# Side-chain replacements in a minibinder against APE_0207

The target, UPF0148 protein APE_0207 from Aeropyrum: MGGEGPGSDDIVKKMAQLMMQGAVMLDKTCPADGLPLFKLKTGDVVCPVHGKVVIVASDEEARDVEVEEIIREVRYRAARNVMKGLEEDNVDTVSKWLGVLETAERILAIRRGSRQGQGSVRGEGRESK

The starting binder, 63 residues long: PAKLKKKSKRELKKEIKALRKALKRMDRQEKDLKSKRVRRIFRAIYDYVRDELDEAEALLKAA

Backbone model:
């Protein structure tokens, strides 16, 4: 059992208990841990880890989390395509997807810095070779 | 300690009924979930509840 984050068995069990008690799983996720939110029979919205007091951000903050998920998916697919280009010895494919991968990482880094230190960086428009 | 595994036949039947009801409710909720991530987690929870039901049913048969 790793010491970091939720153990998959423990957290799945907790969520199952919520659903067996009548809670409804929502399509929204907790911005802190990415787990789905649950609406209890009482009407309260809870995170399975953080409990009743849920830091459910504004609509804008919820949109920010959704954008980050998209960028993470792009990162994943770019890495897969780099591997495919390597298997085919296709330098063009590797180069293109490495560029996409770099852009995705830069966006994620900028967003991480904005949340923590309010770094105002205009990271677009950099010339690449 | 064996205190954690003591369930009467009555408690097992009640648990099975609740698990079946929960699975039925979850079947209806799945269509309302659109996010791939949420649906994947939903499936994991569904499988967990299904396994709990199977275990409870096996225990009831053995009792």

The target site combines a helical face (Val12, Lys13, Met15, Ala16, Met19, Met20) with loops bearing Val24, Met25, Asp27, Gly34 and Pro36. Its methionines offer a flexible, nonpolar surface, which the binder meets with its second and third helices and the loop between them.

All structures and outcomes here come from prediction, not from measurement. Each trial starts from the best design so far and is compared with it.

## Trial 1: Lys34His

The binder's loop residue Lys34 makes a backbone hydrogen bond to target Asp27. What happens with histidine in its place?

Result: Predicted affinity is essentially unchanged, and the starting design stays. His34 makes the same bond, which needs no particular side chain.

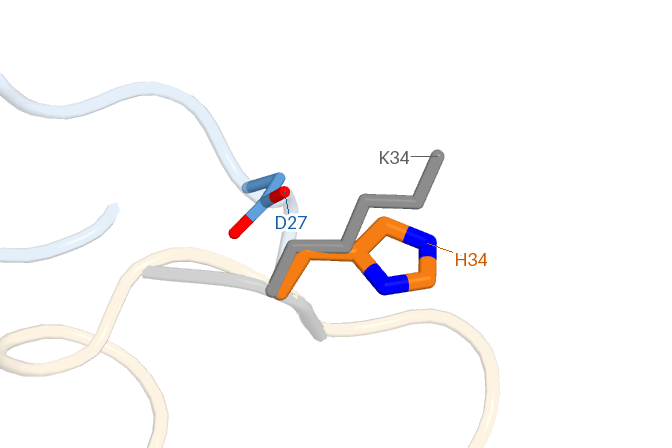
Lys34His beside target Asp27, with the old side chain gray, the new one orange and the target residue blue. The close-ups each come from a single predicted structure, whose polar contacts are dashed; the text goes by what most predictions agree on, which may be fewer bonds.

## Trial 2: Leu19Ile/Met26Leu/Ala44Ile

Binder Leu19 rests against target Met20, binder Met26 meets target Met19, and binder Ala44 grazes target Val12. Does reshaping these nonpolar side chains matter?

Result: The variant scores about level and is set aside. Ile19 loosens its contact, Leu26 keeps its partner, and Ile44 sits more fully on target Val12. Gain and loss may cancel.

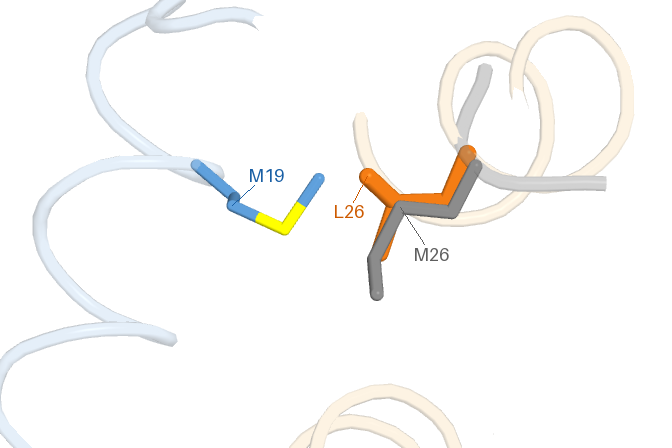
Met26Leu beside target Met19.

## Trial 3: Ala18Ile

Ala18, in the binder's second helix, has no consistent contact with the target. What does a larger side chain do?

Result: Predicted affinity holds steady, so alanine stays. Ile18 reaches target Met20, but binder Phe42 and Ile45 both lose target Met19, possibly offsetting the addition.

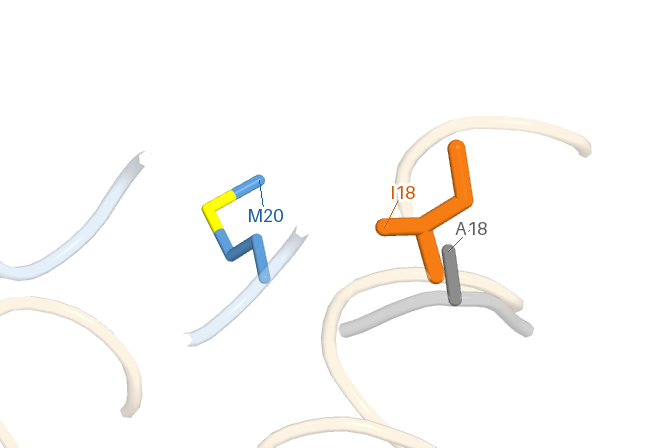
Ala18Ile beside target Met20.

## Trial 4: Val38Ile

Val38, in the binder's third helix, lies against target Met25 and Asp27. What follows from adding one carbon?

Result: There is no appreciable change, and valine remains. Ile38 keeps both partners and adds target Lys28 and Thr29. There seems to be room here, but little reward for filling it.

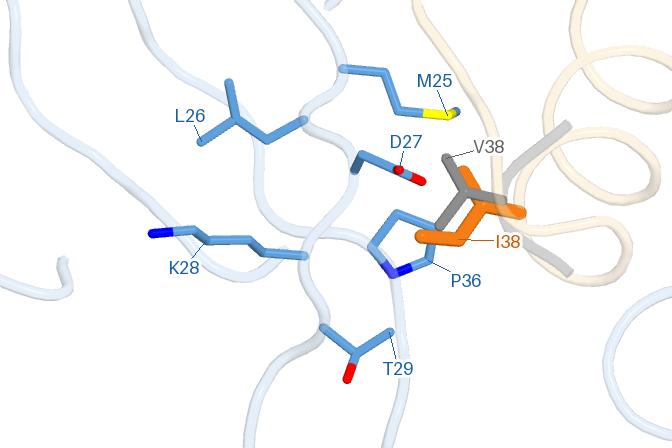
Val38Ile with target Met25, Asp27, Lys28 and Thr29.

## Trial 5: Lys34Arg

Binder Lys34 bonds through the backbone to the acidic target Asp27. Does arginine, with its more widely spread positive charge, behave differently?

Result: The two designs score alike, and lysine stays. Arg34 shows only the same backbone bond, again suggesting that the side chain matters little.

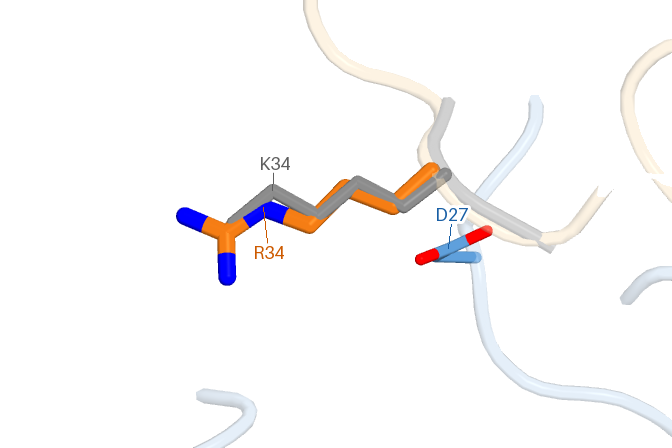
Lys34Arg beside target Asp27.

## Trial 6: Asp32Glu/Lys34His/Ile45Val

In the binder, Asp32 has no regular partner, Lys34 bonds to target Asp27, and Ile45 covers target Met15, Ala16 and Met19. How do a longer acid, a histidine and a smaller branched residue fare together?

Result: Predicted affinity increases, and this becomes the best design so far. Glu32 brushes target Asp27, His34 keeps the backbone bond, and Val45 retains target Met15 and Ala16 but not Met19. Binder Leu33 also gains target Leu26.

The binder may settle more comfortably against the target loop. Lys34His alone is neutral, which points toward the other replacements or the combination, but none can be singled out.

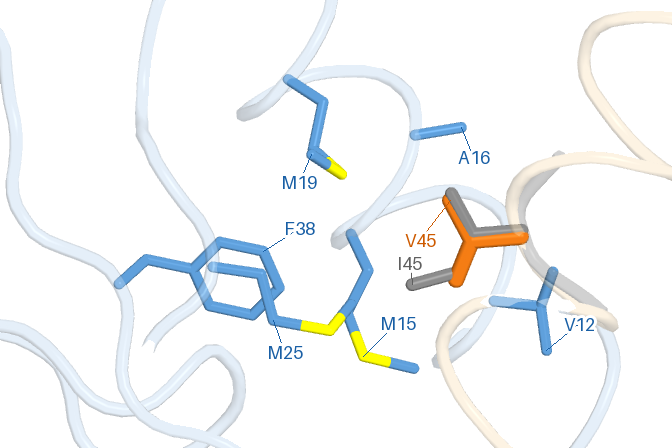
Ile45Val with target Val12, Met15, Ala16 and Met19.

## Trial 7: Gln29Asp/Glu32Phe/Leu33Ala

Binder Gln29 leans on target Val24, binder Glu32 skims target Asp27, and binder Leu33 spans target Met25, Leu26 and Asp27. What if positions 29 and 33 shrink while 32 turns aromatic?

Result: The variant scores below the best design so far and is dropped. Asp29 scarcely reaches target Val24, Phe32 finds no stable partner, and Ala33 only grazes target Asp27. Binder His34 adds contact with that aspartate, but the lost packing along the target loop probably outweighs it.

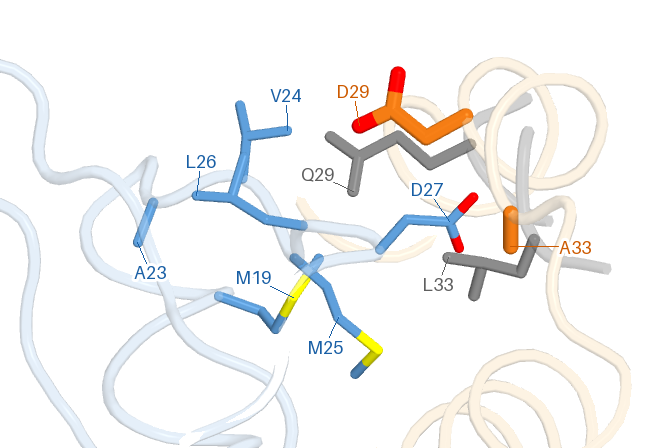
Leu33Ala and Gln29Asp with target Val24, Met25, Leu26 and Asp27.

## Trial 8: Met26Gln/Ile41Val/Phe42Val

Binder Met26 contacts target Met19, binder Ile41 contacts target Met15 and Pro36, and binder Phe42 bridges target Met19 and Met25. What comes of a polar glutamine and two smaller valines?

Result: Predicted affinity decreases sharply, and the replacements are discarded. The binder can no longer be placed reliably, so its new contacts are unknown. A likely cause is reduced nonpolar cover for the target's methionines, though each replacement's share is unresolved.

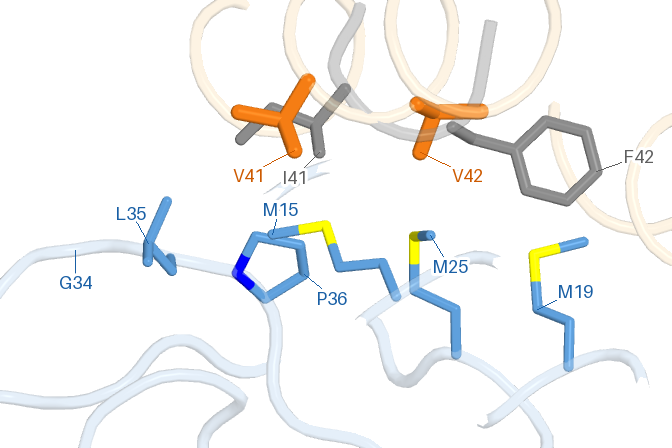
Ile41Val and Phe42Val with target Met15, Met19, Met25 and Pro36.

## Trial 9: Ala18Ile/Arg37Ser/Ala44Leu

Binder Arg37 lies against target Gly34 and hydrogen-bonds to its backbone. Binder Ala18 has no lasting contact, and binder Ala44 just reaches target Val12. What if the arginine shortens and both alanines grow?

Result: Predicted affinity barely moves, and nothing is carried forward. Ser37 loses the bond, and Ile18, Ser37 and Leu44 only brush target Met20, Thr29 and Val12, respectively. The arginine's bond appears dispensable in this combination.

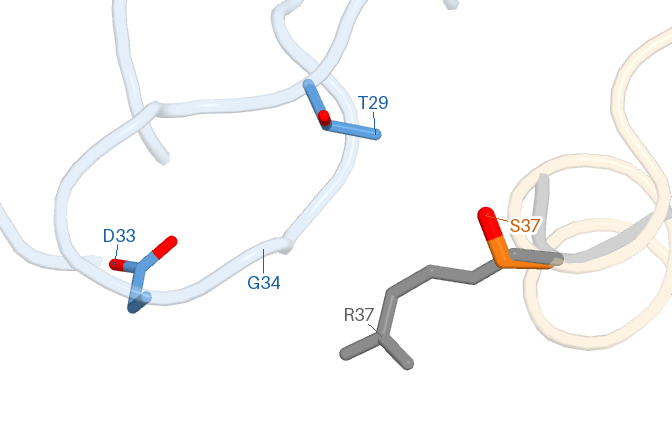
Arg37Ser with target Thr29, Asp33 and Gly34.

## Trial 10: Lys24Ala/Leu59Ala/Lys61Ala

The binder's Lys24 is in its second helix, and Leu59 and Lys61 are in its third. None consistently meets the target. Do alanines here make a difference?

Result: The design scores on a par with the best so far and is not kept. The alanines also stay clear of the target, which fits the outcome.

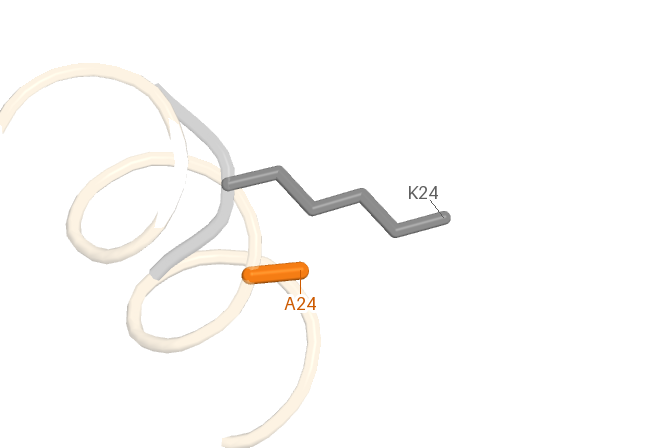
Lys24Ala, with no target residue near enough to draw.

## Trial 11: Ile41Thr

Binder Ile41 sits against target Met15 and Pro36. How does threonine, also branched but smaller and more polar, perform?

Result: Predicted affinity is about the same, and isoleucine remains. Thr41 keeps both partners, perhaps because its methyl group supplies enough nonpolar surface.

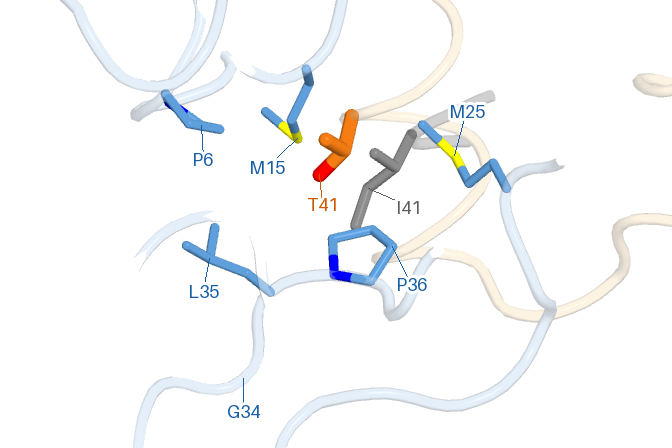
Ile41Thr with target Met15, Leu35 and Pro36.

## Trial 12: Leu19Phe/Ala22Gly/Ile41Phe

Binder Leu19 and Ala22 share target Met20, while binder Ile41 meets target Met15 and Pro36. What do two aromatic rings and a glycine bring?

Result: The outcome is a near tie, so the best design so far stands. Phe19 holds target Met20, which Gly22 hardly reaches. Phe41 keeps its partners and adds target Leu35, while binder Val38 loses target Pro36.

Position 41 thus seems to accept varied sizes. That makes Met26Gln or Phe42Val the likelier source of the decrease in trial 8.

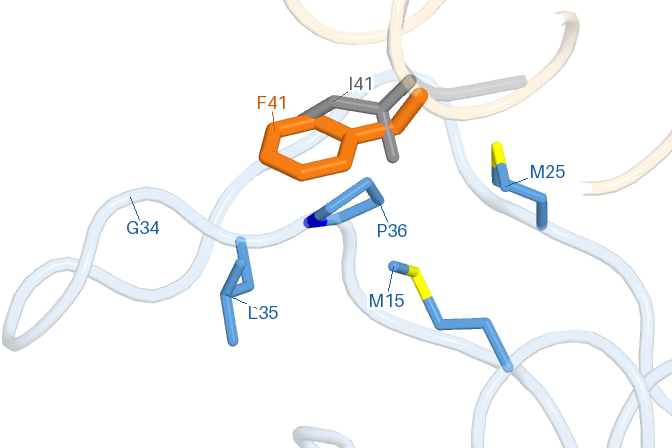
Ile41Phe with target Met15, Leu35 and Pro36.

## Trial 13: Arg25Asn/Leu33Ser/Phe42Asn

Binder Arg25 hydrogen-bonds to the backbone of target Met19 and Met20. Binder Leu33 lies along target Met25 through Asp27, and binder Phe42 covers target Met19 and Met25. How do small polar residues compare?

Result: Predicted affinity decreases, and the variant is left behind. Asn25 loses the bonds and merely grazes target Met19, while Asn42 retains only target Met25. Ser33 trades its packing for a hydrogen bond to target Asp27, and binder Ser35 loses its backbone bond to that residue.

Elsewhere, binder Ala22 gains target Met19, and binder Gln29 gains packing and a hydrogen bond with target Met25. These additions apparently cannot make up for the lost nonpolar contacts and bonds.

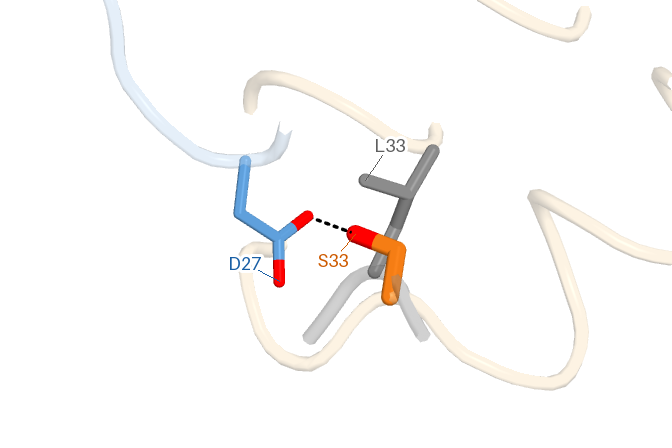
Leu33Ser beside target Asp27, with the old binder overlaid on the new pose.

## Trial 14: Pro1Ser

Pro1 begins the binder chain and has no persistent target contact. What happens when serine replaces its rigid ring?

Result: The variant scores above the best design so far and takes its place. Ser1 makes no consistent contact either, so the contacts do not explain the increase.

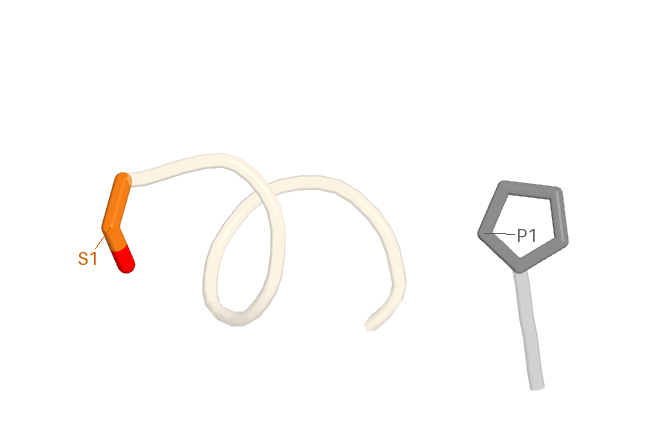
Pro1Ser, with the old binder overlaid on the new pose and no target residue near enough to draw.

## Trial 15: Val38Ile/Ile41Thr/Val49Leu

Binder Val38 now meets target Met25, Asp27 and Pro36. Binder Ile41 meets target Met15 and Pro36, and binder Val49 meets target Ala16. What does redistributing bulk along the third helix do?

Result: Predicted affinity stays roughly level, and the replacements are not adopted. Ile38 adds target Lys28 and Thr29, binder Thr41 keeps its partners, and Leu49 adds target Met20. Binder Phe42 loses target Met19, which may offset any gain.

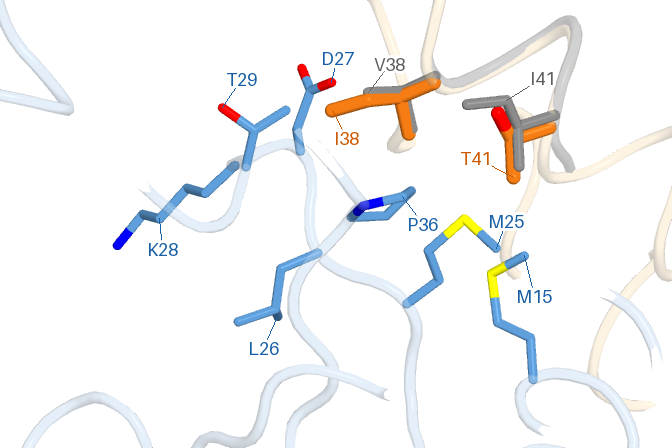
Val38Ile and Ile41Thr with target Met15, Met25, Asp27, Lys28, Thr29 and Pro36, the old binder overlaid on the new pose.

## Trial 16: Lys13Arg

Lys13, in the binder's second helix, has no regular target partner. Does exchanging one positive side chain for another matter?

Result: The designs score much the same, and lysine stays. Arg13 likewise has no stable contact, so the target probably sees little difference.

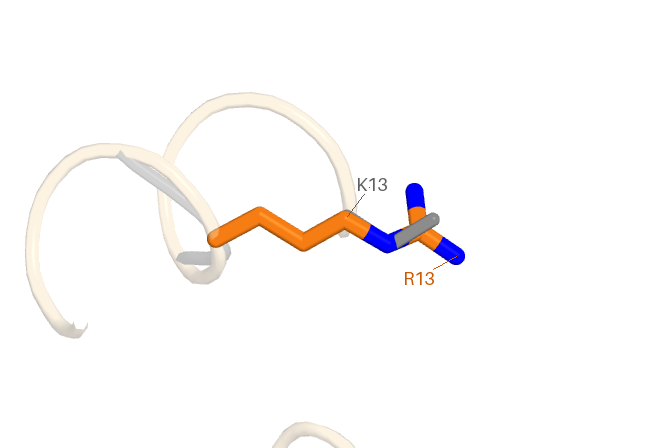
Lys13Arg, with the old binder overlaid on the new pose and no target residue close enough to show.

## The design and its interface

The overall best comes from trial 14. It carries Pro1Ser/Asp32Glu/Lys34His/Ile45Val, scores above the starting design and has a confidently predicted interface.

Its sequence: SAKLKKKSKRELKKEIKALRKALKRMDRQEKELHSKRVRRIFRAVYDYVRDELDEAEALLKAA

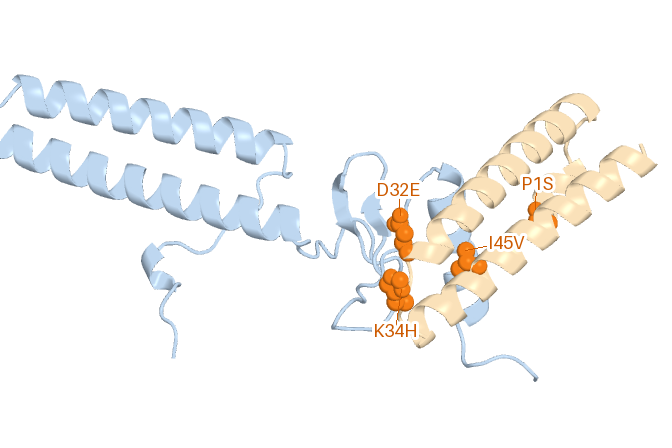
The whole complex, with the target pale blue, the binder pale orange and the side chains that differ from the start as orange spheres.

What does this target want from a binder? The predictions favor substantial nonpolar side chains over its methionines and the adjoining loop. Binder Leu33 covers target Met25 through Asp27, binder Phe42 bridges target Met19 and Met25, and methionine or leucine at binder position 26 meets target Met19. Their importance is inferred from combined replacements. Along the target helix, the favored design places a compact Val45 beside Tyr48 and Val49, all three touching target Ala16.

Polar contacts complete the modelled interface. Binder positions 34 and 35 make backbone bonds to target Asp27, with lysine, histidine and arginine all serving at 34. Binder Arg25 reaches the backbone of target Met19 and Met20, and binder Gln29 is long enough to rest on target Val24. Other binder positions are forgiving: 38 accepts valine or isoleucine, and 41 accepts isoleucine, threonine or, in combination, phenylalanine.

The predictions disfavor combinations that put small or polar residues at binder positions 26, 33 and 42, and they show no clear reward for adding bulk merely to touch more of the target.